An arginine in a short loop, flanked by a proline and a histidine, marks the site considered here on the co-chaperone p23 from the PACMAD clade of grasses. Beside the loop lie strands that carry both hydrophobic and polar side chains. The binder is a nanobody of 124 residues.

Target sequence: MIYAGWLCSPHPSTRWTQHSGFVFIVIEAPAAKDIKCILSPDGHFKFCAMGDDDLSYELDLELFDAINLEESKLTVGPRHITYLIKMADPKWWKRLLKEEGKPPAFLKIDSVSLS

Starting nanobody: QVQLVESVGGLVQPGDSLRLSCAASGPDFDLFIMAWFRQVPGKEREFVSHINVGDYTDYADSVEGRFTISRDSAKRTVYLQMNTLAPEDTAAYYCAAGDLKIYNVENPGDYVSWGQGTLVTVSS

Modelled complex:
């Protein structure tokens, strides 16, 4: 990290959806570099990246349920970073996060149709 | 194992629009990352756009706001709508497919299947 606690960026705008036993997390991080993404089998997801103008992007999420790390993949594009996450137990997730209640403002469900 | 066939390109004037299509054959179309690249002779293939599973998209800076990628899963087809074409958009356009192992959508080496390419010429 190039930050030493001096500059705190807002959480990047993040969308998610699910399809066929996968969770898609899409992070808006234009010009992101030095991308580090940690996903644990128990569903802990941490994301860090450097943006423009000495800003950093950070996420630290506890996902609804366990995941299959070996079948999960990170995809990096020019403006979006997508993590395709395979559920350990394929089922419908009623929410992205393990914690119940209103999700953080930066996190939105995506209404993408994949039927 | 997936085969890709692009539509015929064309010769157009600056400011015109053109839509390319790429028909995909083979199983698991919905599980592929589909992309368009382009190549000017003497240069490396350049990323244009991609569409991920769930229809998430991204674009090269040079085409953002002018080009739109989309797909129709029922027809197993990916489209590239190219608006406000300029001479700088003249290139061979290639459809590409990648499985879920892609780490960098802009890297042509990460894609597993390619179309044969189709020429788009924007004259002056």
């Amino acid at each position: 990290m190039i930050y030493a606690g001096w500059l705190c960026s807002p959480h990047p705008s993040t969308r998610w959806t699910q399809h066929s036993g996968f969770v898609f997390i899409v992070i808006e991080a234009p010009a992101a570099k030095d991308i580090k993404c940690i996903l644990s089998p128990d569903g802990h997801f941490k994301f860090c990246a450097m943006g423009d103008d000495d800003l950093s992007y950070e996420l630290d999420l506890e996902l609804f349920d366990a995941i299959n790390l070996e079948e999960s993949k990170l995809t990096v594009g020019p403006r979006h970073i997508t993590y395709l996450i395979k559920m350990a137990d394929p089922k419908w997730w009623k929410r992205l996060l393990k914690e119940e209640g209103k999700p953080p403002a930066f996190l939105k469900i995506d209404s993408v149709s994949l039927s | 194992q997936v085969q890709l066939v692009e539509s015929v390109g064309g010769l157009v004037q600056p400011g015109d629009s053109l839509r390319l299509s790429c028909a995909a054959s083979g199983p698991d179309f919905d599980l592929f990352i589909m992309a368009w690249f382009r190549q000017v002779p003497g240069k490396e293939r350049e990323f244009v756009s991609h569409i991920n599973v769930g229809d998430y998209t991204d674009y090269a800076d040079s085409v953002e706001g002018r080009f739109t990628i989309s797909r129709d899963s029922a027809k197993r087809t990916v489209y590239l709508q190219m608006n406000t074409l300029a001479p700088e958009d003249t290139a061979a356009y290639y459809c590409a497919a990648g499985d879920l192992k892609i780490y960098n959508v802009e890297n042509p080496g990460d894609y597993v299947s390619w179309g044969q390419g189709t020429l788009v010429t924007v004259s002056s």

Numbering is sequential along each chain and follows no antibody scheme. All structures and changes in binding described here are computational predictions, not observations.

At the outset, the nanobody's CDR2 and adjoining framework meet the target's Phe24 and its Pro78–His80 stretch, while CDR3 runs along the target's Leu74–Val76 strand. Each variant is made from, and compared with, the best design so far, called the working design.

D58M replaces a CDR2 aspartate that forms a salt bridge with the target's Arg79 and hydrogen bonds to the Arg79 backbone and to His80. The variant is a poorer predicted binder and has no reliable placement on the target. Methionine probably cannot stand in for a carboxylate that both accepts hydrogen bonds and balances a positive charge.

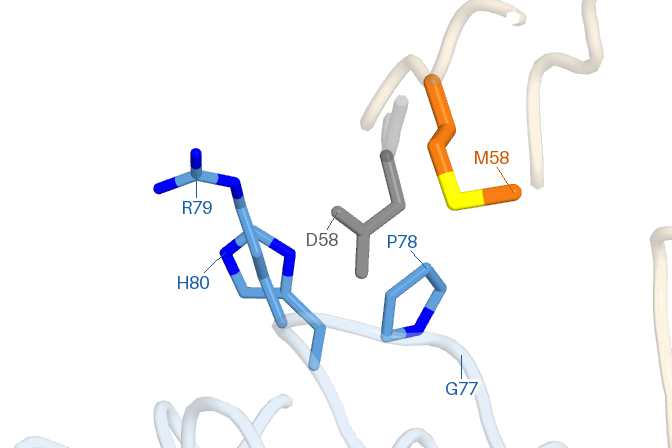
D58M beside the target's Gly77, Pro78, Arg79 and His80, with the old side chain gray, the new one orange and target residues blue. Here and below, any dashes link polar atoms that lie close in one sampled model; the text goes by what most predictions agree on, which may be fewer bonds.

I102P alters a CDR3 residue whose backbone hydrogen bonds to the target's Thr75. By the model, this variant is less likely to bind, and its position is uncertain. Proline lacks an amide hydrogen and restricts the backbone, either of which could disturb pairing with the strand.

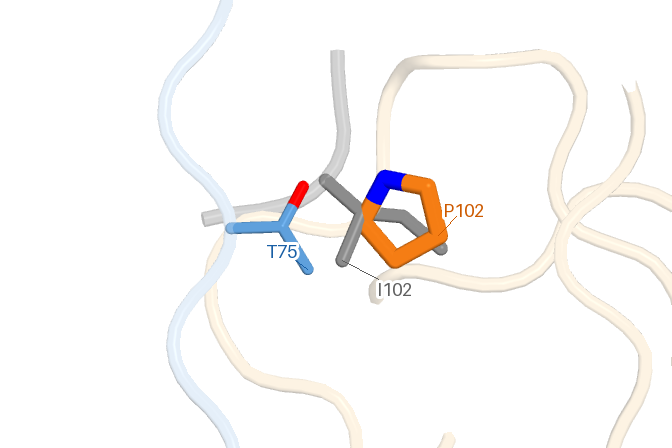
I102P next to the target's Thr75.

The neighbouring Tyr103, changed in Y103N, lies against the target's Leu74 and makes a backbone-to-backbone hydrogen bond with Val76. The modelled interface deteriorates. No dependable pose emerges, perhaps because the aromatic ring helps hold CDR3 against the strand.

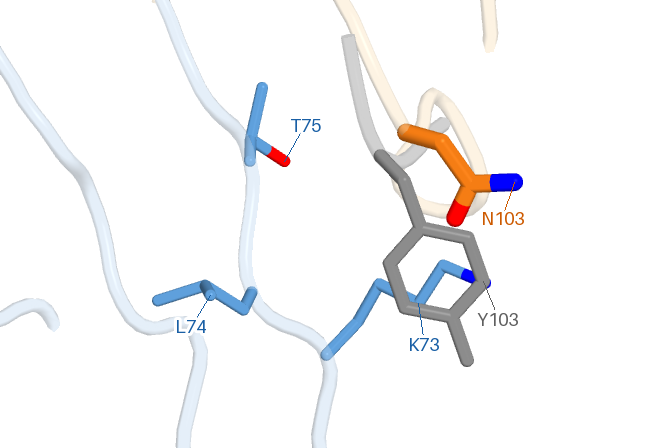
Y103N with the target's Lys73, Leu74 and Thr75.

K101G removes a CDR3 lysine that only grazes the target's Lys73. The result is a better predicted binder and becomes the working design. Glycine is just as marginal a contact, and the binder's Tyr56 loses its packing on the target's Phe24 and Asp110, so the contacts do not explain the gain. Relief of repulsion between the lysines, or greater backbone freedom, may contribute.

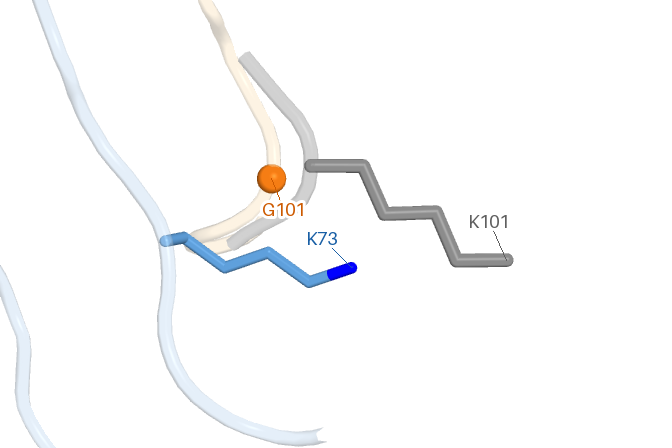
K101G near the target's Lys73.

V53F enlarges a CDR2 valine that rests on the target's Phe24. The variant is much less likely to bind, by the model, and is not carried forward. It cannot be placed with confidence, which suggests that the ring is hard to accommodate with the loops as they stand.

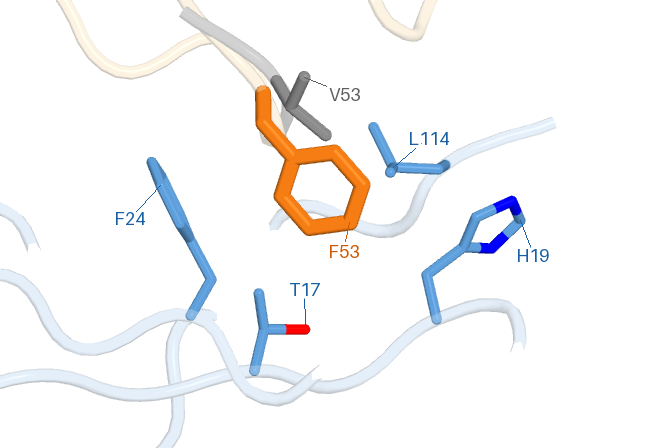
V53F among the target's Thr17, His19, Phe24 and Leu114.

G54A adds a methyl group to a CDR2 glycine with no consistent target contact. The modelled interface improves, and the replacement is kept. Ala54 packs against the target's Phe24, while the binder's Phe32, Tyr56 and Asp58 gain contact with the target's Leu84, Asp110 and Gly77, respectively. The methyl plausibly fills a small gap and steadies the loop.

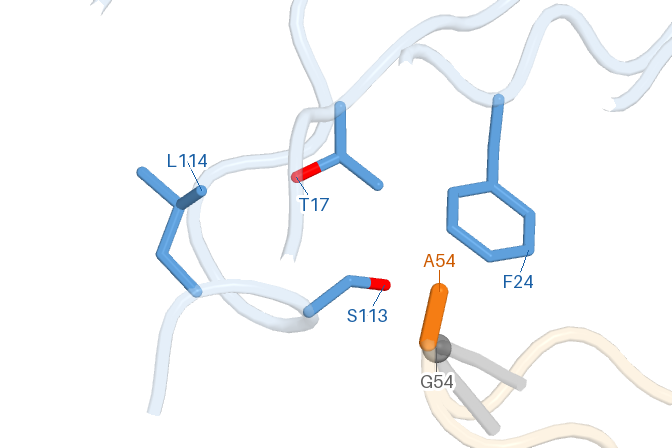
G54A with the target's Thr17, Phe24, Ser113 and Leu114.

Y103R returns to the binder's tyrosine, which now packs on the target's Leu74 and Val76 while keeping its backbone bond to Val76. This variant is a poorer predicted binder. Arginine preserves the bond but loses the packing, and the binder's Phe32 leaves the target's Leu84. Taken with Y103N, this suggests that the ring's hydrophobic surface matters in this pose.

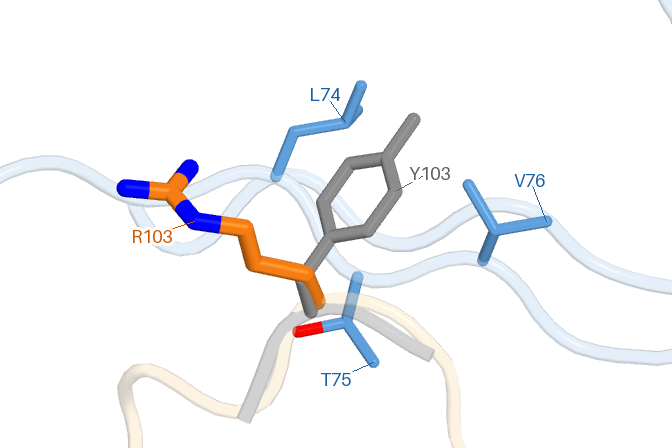
Y103R alongside the target's Leu74, Thr75 and Val76.

V53F is next made with Ala54 in place, where the binder's valine touches both His19 and Phe24 of the target. The modelled interface deteriorates sharply. Phenylalanine reaches the same partners, but the binder's Ile102 loses its backbone bond to the target's Thr75. In this setting, the extra bulk may push CDR3 out of position.

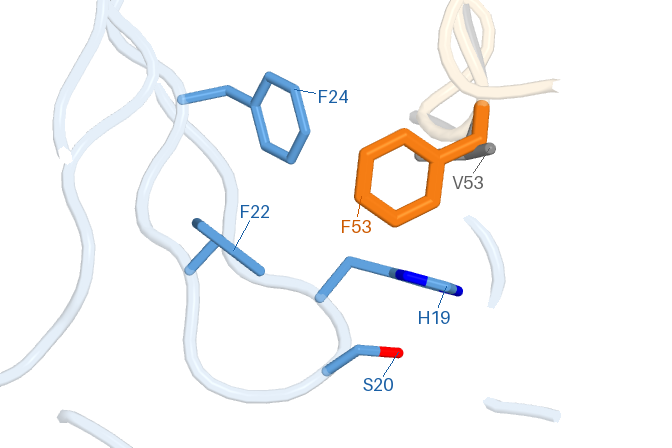
V53F with the target's His19, Ser20, Phe22 and Phe24.

A54H+D58W+Y59T+L100A changes binder residues across the interface. Ala54 packs on the target's Phe24, Asp58 engages Gly77 through His80, Tyr59 bonds to Arg79 through its backbone, and Leu100 packs on Leu84. The combination is a far poorer predicted binder, with no trustworthy pose. Loss of the aspartate is a plausible cause, given D58M, but the replacements cannot be judged separately.

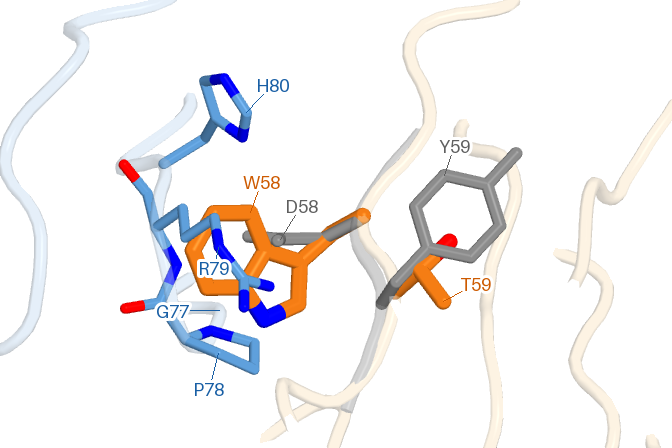
D58W and Y59T, laid onto the earlier design's pose, beside the target's Gly77, Pro78, Arg79 and His80.

V53F+D55G+Y56P+L100F also spans CDR2 and CDR3. Beforehand, the binder's Val53 touches the target's His19 and Phe24, Asp55 brushes Ser115, Tyr56 covers Arg15, Thr17, Phe24, Val26 and Asp110, and Leu100 meets Leu84. By the model, the variant is more likely to bind, and it becomes the working design.

The pose shifts. The binder's Phe53 adds the target's Thr17 to the valine's partners, Gly55 skims Arg15 and Asp110, the Pro56 backbone hydrogen bonds to Arg15, and Phe100 spreads over Phe24, Lys73, Thr82 and Leu84. In CDR1, Asp30 gains a hydrogen bond to the target's His19, and Leu31 reaches Phe22. The binder's Phe32, Phe47 and Glu64 lose their packing on the target's Leu84, Pro78 and Arg79, respectively. Removing Tyr56 and reshaping the loop may make room for Phe53, although no single replacement can be credited.

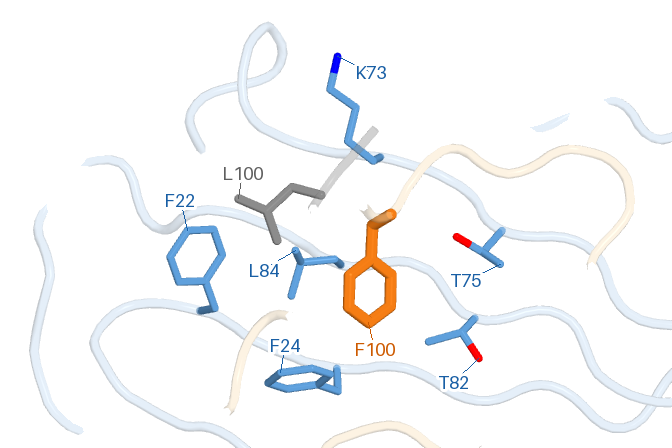
L100F among the target's Phe22, Phe24, Lys73, Thr75, Thr82 and Leu84.

E106A shortens a CDR3 glutamate that leans on the target's Pro78. Predicted binding is essentially unchanged, and the glutamate stays. Alanine makes no lasting contact, so this packing seems to contribute little.

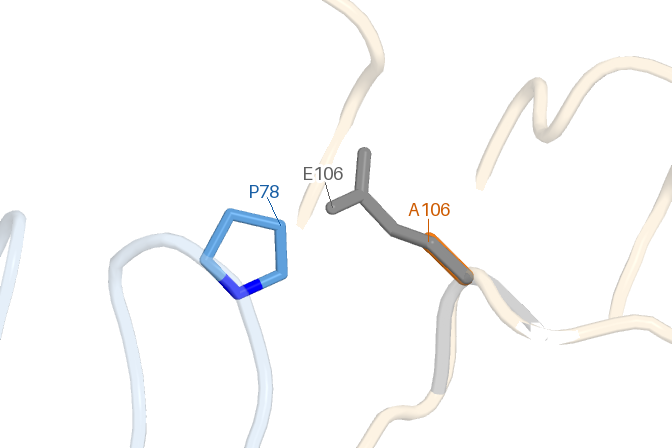
E106A near the target's Pro78.

F53W enlarges the binder's ring that lies against the target's Thr17, His19 and Phe24. The variant is less likely to bind, by the model. Tryptophan keeps His19 and Phe24 but loses Thr17, suggesting that the indole fits this space less well.

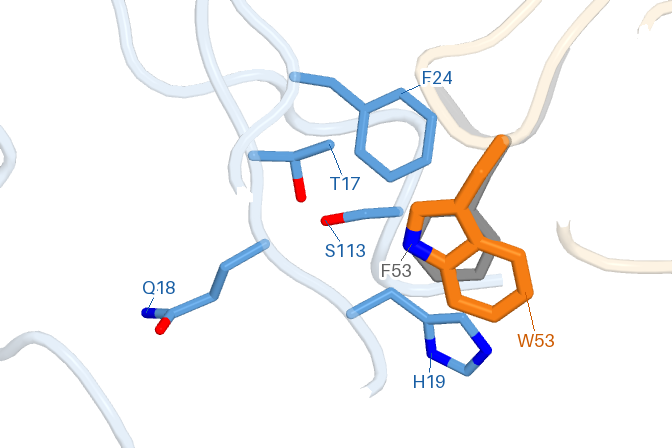
F53W with the target's Thr17, Gln18, His19, Phe24 and Ser113.

V112D introduces a charge at a CDR3 position with no persistent target contact. The modelled interface is about as good as before, and the valine is retained. Aspartate also stays clear of the target, which probably explains the indifference.

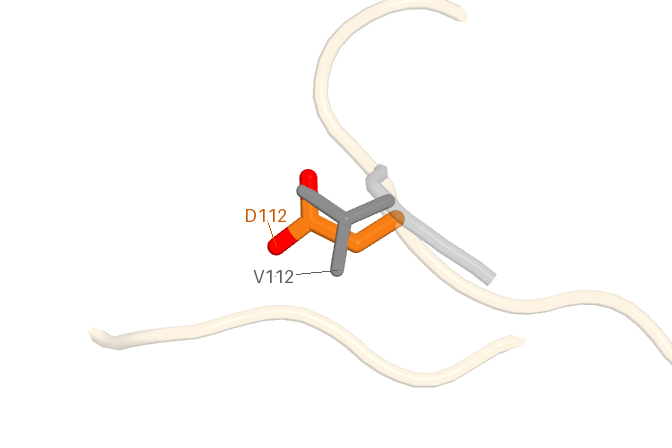
V112D, with no target residue close enough to be drawn.

F32K replaces a CDR1 phenylalanine that has had no stable target contact since the pose shifted. The variant is a better predicted binder and takes over as the working design. Lysine makes no steady contact either, so direct interactions offer no explanation. An effect on the loop's shape or exposure to water is possible.

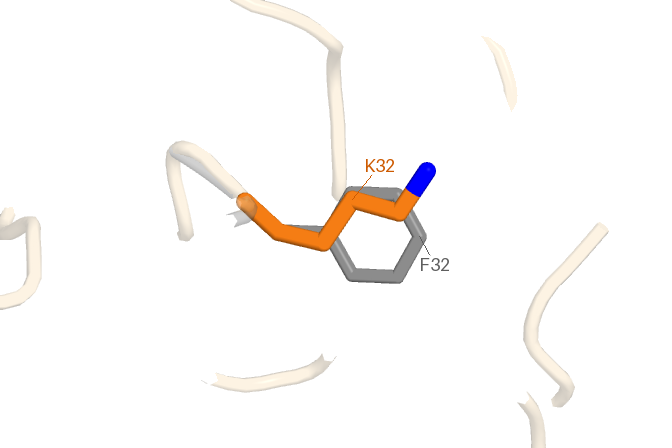
F32K, with no target residue near enough to be shown.

D30R reverses the charge of the CDR1 aspartate that packs against and hydrogen bonds to the target's His19. The modelled interface deteriorates greatly. Arginine still touches the histidine but loses the bond, which suggests that His19 favors an acceptor or a negative charge here.

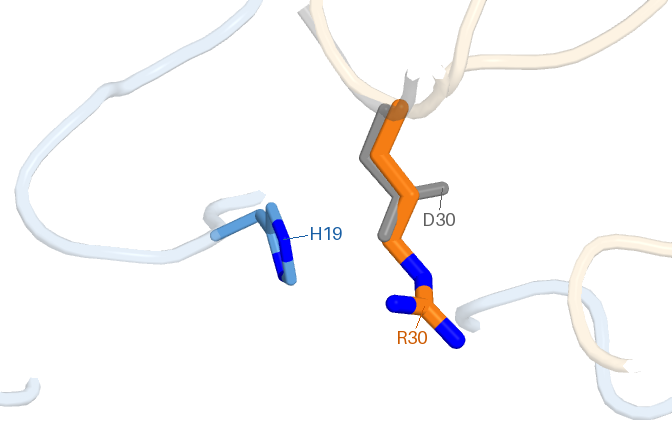
D30R beside the target's His19.

A54G removes the binder's methyl group from the target's Phe24, at a position whose backbone now bonds to Arg15. This variant is far less likely to bind, by the model. Glycine only skirts the target's Thr17, Phe24, Val26 and Asp110. The binder's Pro56 trades its bond to Arg15 for packing on Val26 and His80, while its Thr57 and Asp58 lose packing on His80 and Gly77, respectively. As G54A also suggests, alanine seems to hold CDR2 in place.

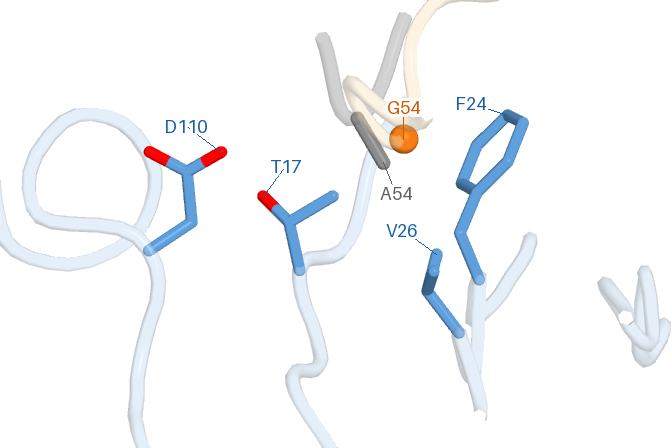
A54G with the target's Thr17, Phe24, Val26 and Asp110.

F53D substitutes a carboxylate for the binder's ring that meets the target's Thr17, His19 and Phe24. It yields a much poorer predicted binder. Aspartate retains only Phe24, although the binder's Asn52 gains a hydrogen bond to the target's Thr82. Lost packing and a charge placed against an aromatic surface probably outweigh that bond.

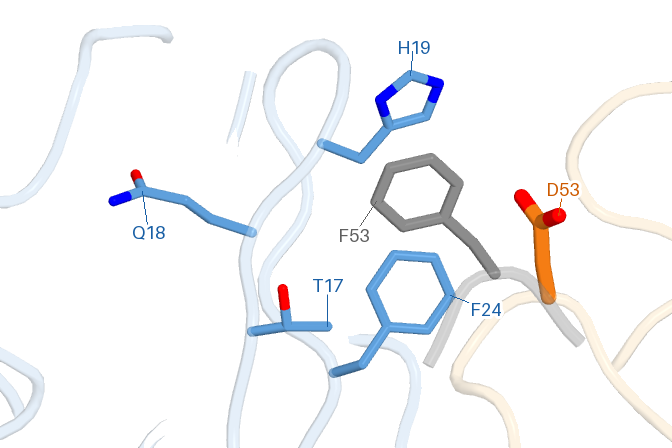
F53D among the target's Thr17, Gln18, His19 and Phe24.

The best design overall carries F32K+V53F+G54A+D55G+Y56P+L100F+K101G. It is a far better predicted binder than the starting nanobody, and its interface is modelled with confidence.

Final nanobody: QVQLVESVGGLVQPGDSLRLSCAASGPDFDLKIMAWFRQVPGKEREFVSHINFAGPTDYADSVEGRFTISRDSAKRTVYLQMNTLAPEDTAAYYCAAGDFGIYNVENPGDYVSWGQGTLVTVSS

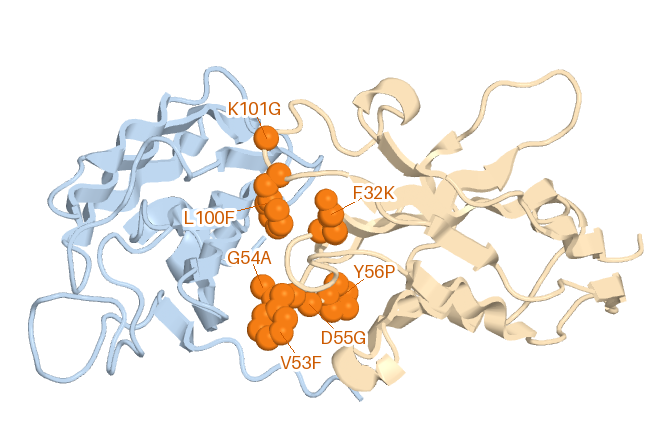
The final complex, with the target pale blue, the binder pale orange and the side chains that differ from the start as orange spheres.

The predictions favor a binder that surrounds the target's Phe24 with closely fitted nonpolar groups, here Leu31, Phe53, Ala54 and Phe100. Binder position 54 prefers alanine to glycine. Position 53 prefers phenylalanine to tryptophan or aspartate, but the ring succeeds only alongside the changes at 55, 56 and 100, and is strongly disfavored without them.

Around this centre, the model favors aspartate at binder position 30 for the target's His19, and at 58 for the Arg79 backbone and His80. The binder's backbone supplies further hydrogen bonds, from CDR2 to the target's Arg15 and His80 and from Gly101, Ile102 and Val105 to its Leu74–Val76 strand. Glycine is preferred to lysine at binder position 101, and lysine to phenylalanine at 32, while 106 and 112 tolerate the replacements tried. The predictions argue against arginine at 30 and, on evidence from the earlier pose, against methionine at 58, proline at 102, and asparagine or arginine in place of Tyr103.